Side-chain swaps in a minibinder against a DjlA N-terminal domain protein

A site that mixes aromatic rings and exposed backbone with many charged groups asks a binder to cover the rings without leaving polar atoms stranded. The target here, the co-chaperone DjlA N-terminal domain-containing protein of a Gammaproteobacteria bacterium, presents such a site to a 72-residue helical minibinder. All structures and binding changes are computed, not measured in the laboratory.

Target sequence: MFERLKGVFAREQNSDVETESTTVPLAAAMLLLEVAWADHELEDRELEQVKVALESMYEIDQDQGSEIVDRARADHEKSTGVFPFTRLLNERLDRSERKVLLVHLWRVANFEGDKEHYEEHVIRKITDLLYLNHSDFIAAKREVQSNN

Starting binder: SNLSPEEKEERRRKRWEHIKRVHGDDPQFYRNLIASNEAAIAAGAPDLERRRANLAELEVMEPKVSARLAAQ

Each mutant is made from, and compared with, the working design, meaning the best binder so far. Swapped residues always belong to the binder, and the partners they touch to the target.

The first mutant is R21K/V22N/F29W. R21 hydrogen-bonds to the target backbone at H76, E77 and S79, V22 rests on G81, and F29 lies against Y118, H121 and V122. Its predicted affinity comes out far behind the starting design's, and no reliable binding mode emerges. Tryptophan may be too bulky here, but the swaps cannot be judged separately.

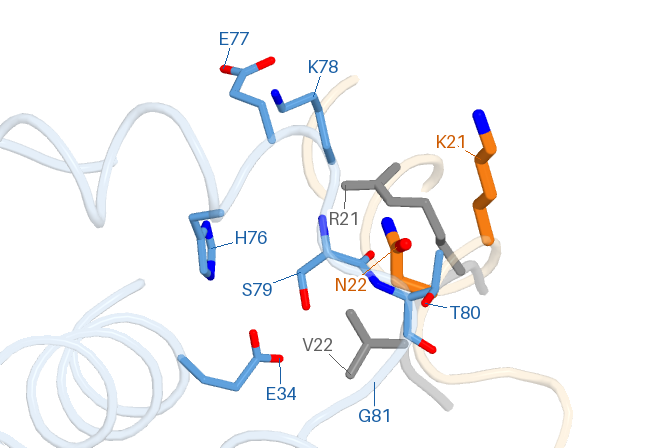
R21K and V22N on the earlier pose near target E34 and H76 to G81, with old side chains gray, new ones orange and target residues blue. Throughout, dashed lines are the polar contacts of just the one model drawn; the text counts only contacts that most of the models share.

In N32E/S36M/R50Y, the original N32 touches target H121, S36 hydrogen-bonds to it, and R50 forms a salt bridge with E116. The computed change in binding is a large decrease. The complex is too uncertain to interpret, though removing both a small hydroxyl and a complementary charge is plausibly costly.

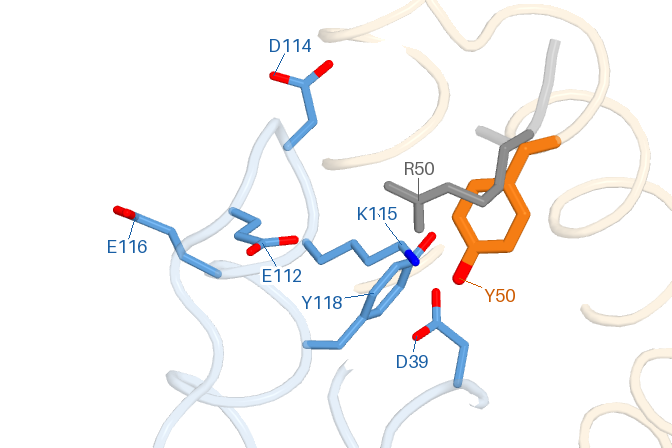
R50Y beside target D114, K115 and E116.

R15L/S36L replaces an arginine lying on target W37 and Y118 and the serine bonded to H121. Introduced into this binder, the pair is a severe predicted setback, leaving no dependable pose. Leucine cannot reproduce the serine's hydrogen bond and may crowd the histidine.

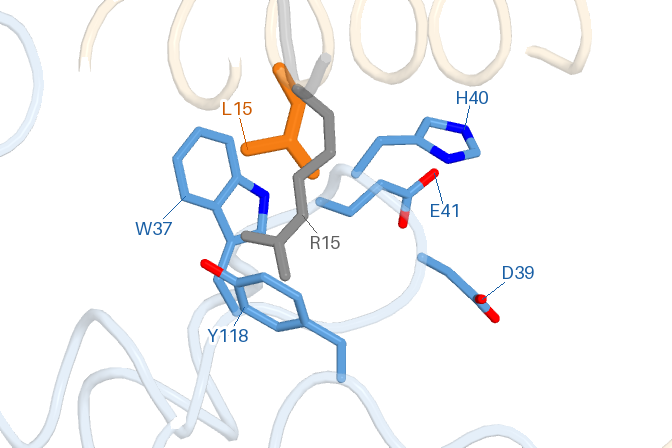
R15L on the earlier pose, near target W37 and Y118.

E6S/F29N alters E6, which has no stable partner, and the phenylalanine against target Y118, H121 and V122. Modelled affinity falls far behind that of the working design. Placement becomes uncertain, probably because a small polar amide substitutes poorly for a ring in this patch.

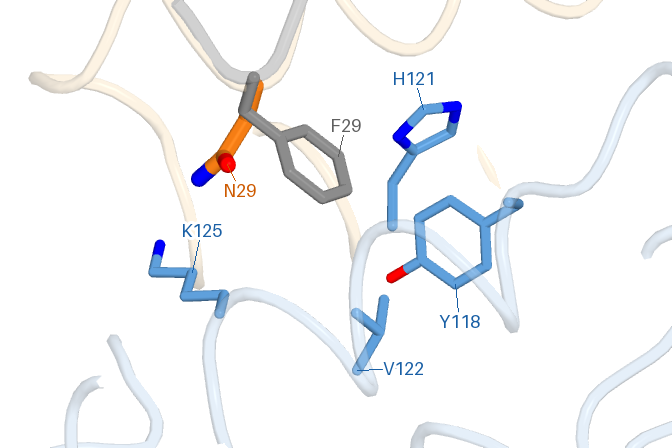
F29N on the earlier pose, facing target Y118, H121, V122 and K125.

Next comes H18T/L33Q/N37A. H18 hydrogen-bonds to target E34 and touches W37 and H76, L33 covers Y118 and H121, and N37 grazes E116. Predicted binding decreases sharply, with no trustworthy arrangement of the chains. Shortening the histidine and making the leucine polar could loosen the first two helices' contacts together.

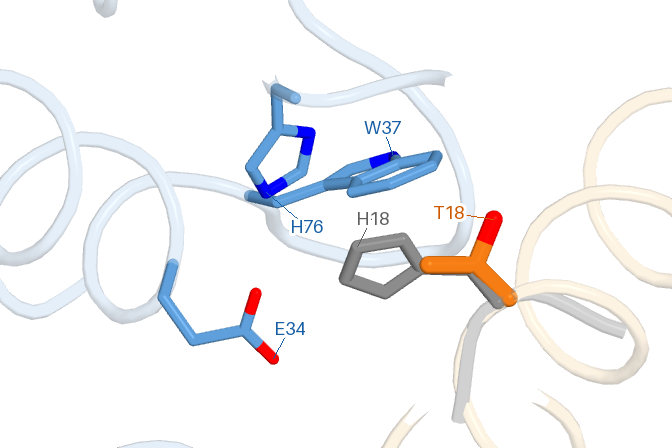
H18T on the earlier pose, with target E34, W37 and H76.

E10R/E59Q changes glutamates in the first and third helices, neither in steady contact with the target. The pair is a predicted improvement for binding and is carried forward. The new residues also lack steady partners, but binder R11 and K14 gain salt bridges to target E41 and E77, respectively. A more positive binder may better complement this acidic surface.

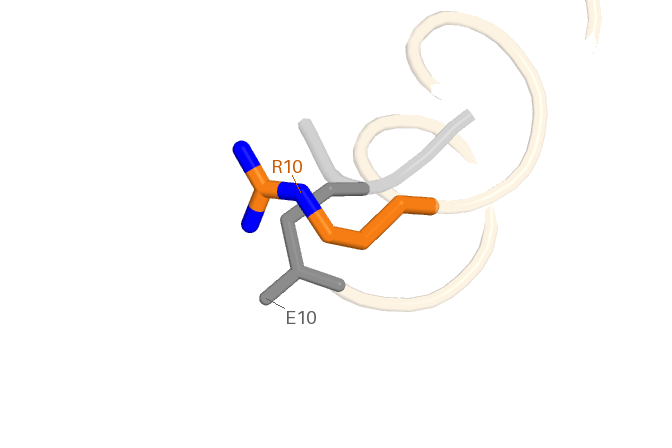
E10R, with no target residue near enough to draw.

I19N/R51F replaces an isoleucine resting on target Y118 and a third-helix arginine that currently has no lasting contact. Against the new working design, expected affinity comes out far behind. No pose is credible, and the loss of nonpolar cover on the tyrosine is one possible cause.

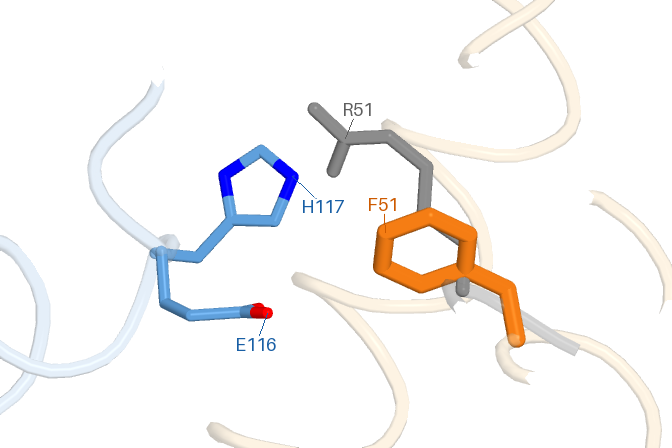
R51F on the earlier pose, near target E116 and H117.

In R21K/R50N, R21 starts out bonded to the target backbone at E77 and S79, and R50 paired with E116. The calculation gives a decrease in binding. K21 keeps only the E77 hydrogen bond, N50 merely brushes target D114, and binder K14 loses its salt bridge. Arginine's broad guanidinium group may serve better at either position.

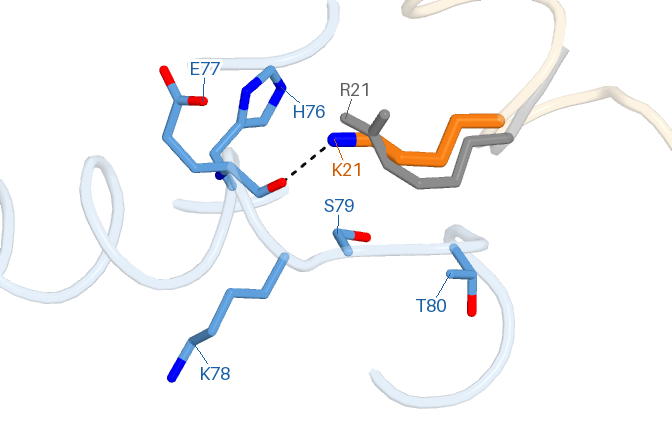
R21K alongside target H76 to T80.

R15I/F29V/S36L changes residues that touch target W37, the patch around Y118, and H117 and H121, respectively. Together they are a major setback for modelled binding, and the binder finds no definite position. Valine probably covers too little of the patch, while leucine again removes the serine's hydrogen bond.

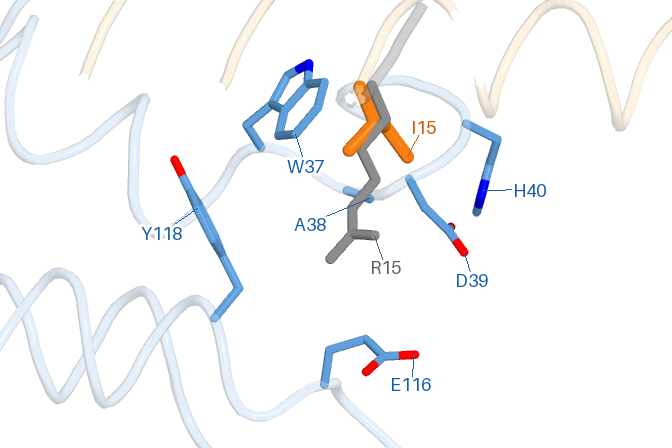
R15I on the earlier pose, near target W37, H40 and Y118.

In R11K/I19F/A40S, R11 initially touches target H40 and pairs with E41, I19 rests on Y118, and A40 skims H117. Predicted affinity trails the working design by a wide margin. The pose shifts, with K11 pairing with target E46, F19 reaching Y118 and V122, and S40 hydrogen-bonding to H117. Other salt bridges form, but binder H23 loses its bond to target Y118, and binder K14 its bridge to E77. The new contacts apparently do not repay the disturbance.

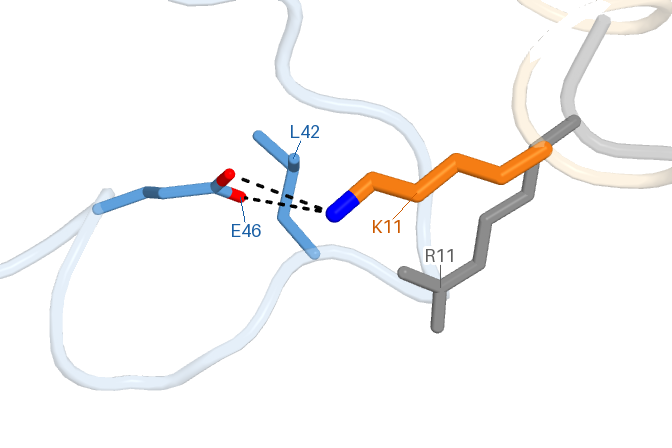
R11K near target L42 and E46, with the old binder laid onto the new pose.

R15M/V22M/N37F replaces the arginine on target W37, the valine on S79 and G81, and the asparagine grazing E116. Computed binding increases, and all three swaps join the working design. M15 touches target W37, D114 and K115, M22 extends its reach to E34 and T80, and F37 lies against H117. Fuller packing probably outweighs the polar links lost by binder K14 and N54, although no single swap can be credited.

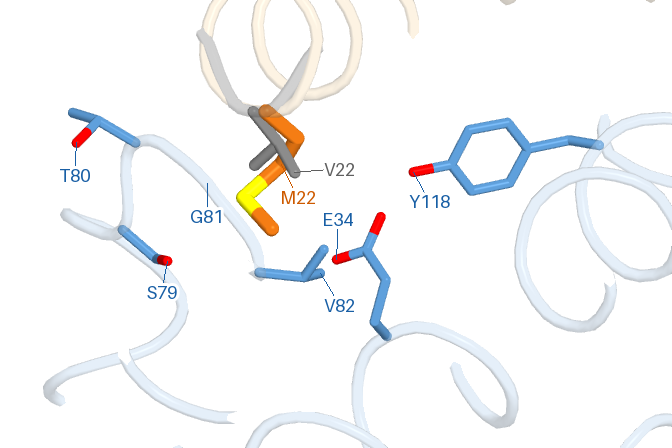
V22M among target E34, S79, T80 and G81.

R11K/R21K/F37N alters the residues now touching target E41, the S79 backbone and H117, respectively. In this binder, the combination is a predicted setback. K11 pairs with target E43 and K21 bonds to the backbone at H76, E77 and S79, but N37 has no stable partner, and binder L33 also leaves H117. Since the lysines remain engaged, uncovering that histidine is a plausible cause.

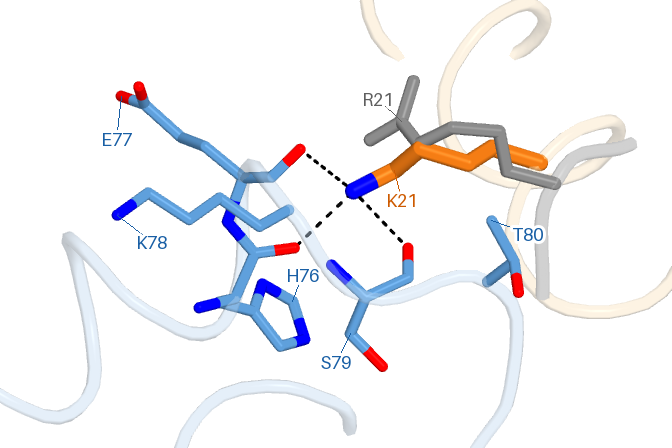
R21K with target H76, E77, S79 and T80.

L33D/R51M replaces a leucine on target H117 and Y118 and an arginine that now pairs with E116 and hydrogen-bonds to H117. Modelled affinity comes out far lower. The binder docks differently, with D33 bridging to target K125 but close to the like-charged E34, and M51 on D128. Placing a carboxylate among rings while removing a salt bridge likely disfavors the former arrangement.

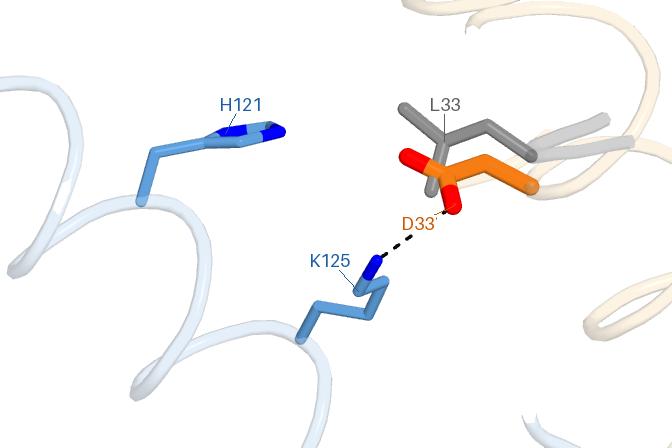
L33D near target H121 and K125, with the old binder laid onto the new pose.

In W16F/N54T/M61E, only N54 has a steady partner beforehand, hydrogen-bonding to target D114. The predicted change in binding is an increase, and the three swaps are kept. None of the new side chains holds a target contact. Binder H18 gains packing on target Y118 and binder R21 a bond to the H76 backbone, while other contacts lapse, so the interface offers no clear explanation.

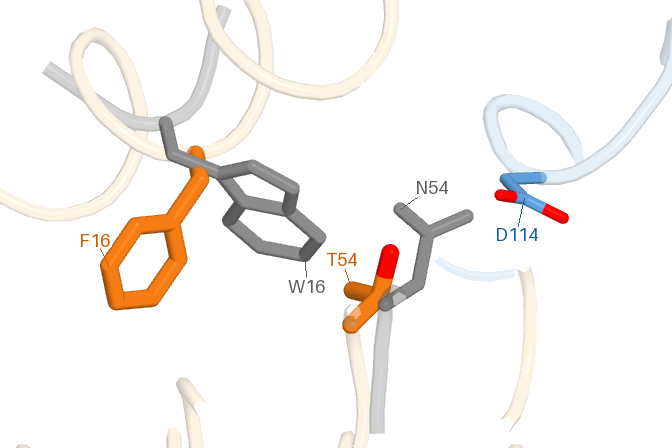
N54T and W16F, with target D114.

R11M/R21E/S36E changes an arginine glancing off target D39, another bonded to the H76 and S79 backbone, and the serine against H117 and H121. These swaps are a large setback for expected binding, and no pose can be trusted. Glutamate cannot donate the arginine's hydrogen bonds, and the added negative charge may repel the target's acidic groups.

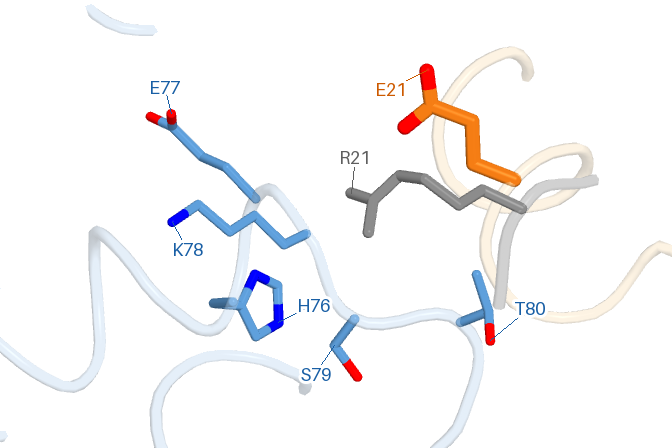
R21E beside target H76 to T80.

In M22E/F29R/F37Y, M22 initially spans target E34 and the S79 to G81 loop, F29 contacts Y118, H121, V122 and K125, and F37 covers H117. Computed affinity ends up far behind, without a well-defined complex. On the previous pose, glutamate would approach target E34 and arginine target K125, suggesting repulsion at both places.

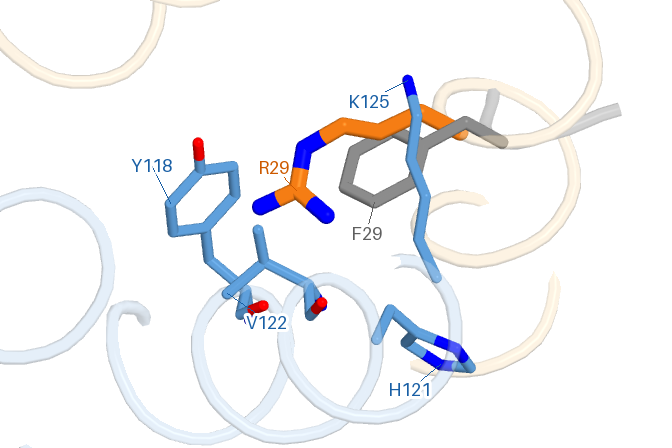
F29R on the earlier pose, facing target Y118, H121, V122 and K125.

K14T/F29A/F37T replaces a lysine now paired with target E41 and the same two phenylalanines. Predicted binding drops steeply. In a shifted pose, T14 touches target W37, A29 scarcely reaches Y118 and H121, and T37 has no steady partner. Binder H18 and I19 also leave target Y118, suggesting that the removed side chains help seat the whole interface.

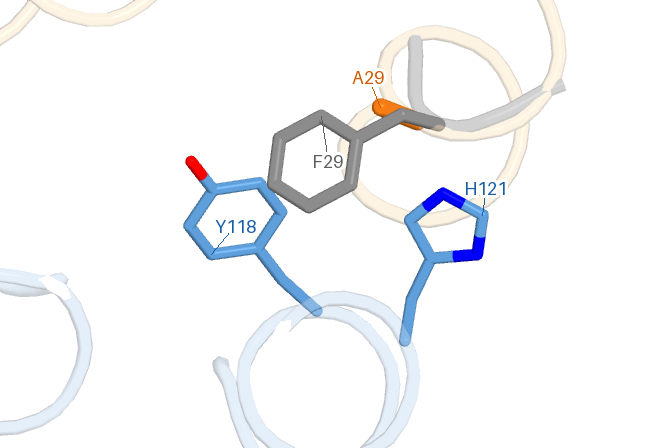
F29A near target Y118 and H121, with the old binder laid onto the new pose.

The best design overall carries E10R/R15M/W16F/V22M/N37F/N54T/E59Q/M61E. Its interface is modelled with confidence, and it is predicted to bind far better than the start.

Final binder: SNLSPEEKERRRRKMFEHIKRMHGDDPQFYRNLIASFEAAIAAGAPDLERRRATLAELQVEEPKVSARLAAQ

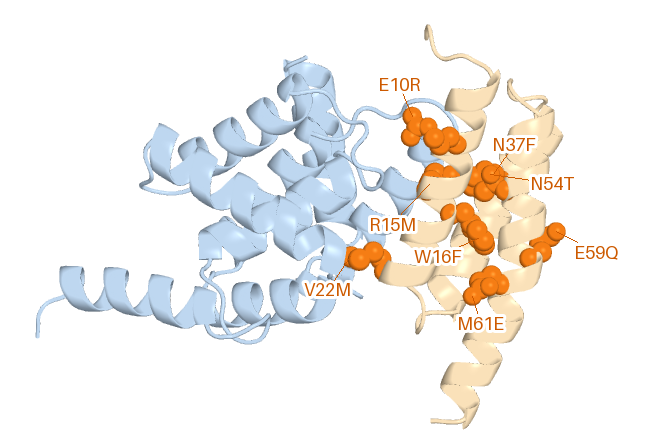
The final complex, with the target pale blue, the binder pale orange and side chains that differ from the start as orange spheres.

The predictions favor nonpolar cover over target H117, Y118, H121 and V122, supplied by binder I19, F29, L33 and F37. Because swaps always come in groups, single-position preferences are inferences. The best supported is phenylalanine at 29, where every mutant with a larger, smaller, polar or charged replacement fares far worse. A small hydrogen-bonding serine appears to suit position 36, beside target H121, and a flexible methionine position 22, along the S79 to G81 loop.

Around this core, the favored binder matches polar groups: H18 to target E34, R21 to exposed target backbone, H23 and D26 to target K125, K14 to target E41, and R51 to target D114 and E116. The predictions disfavor polar or charged swaps in the nonpolar core, bulk at position 36, and added negative charge facing the target's acidic residues.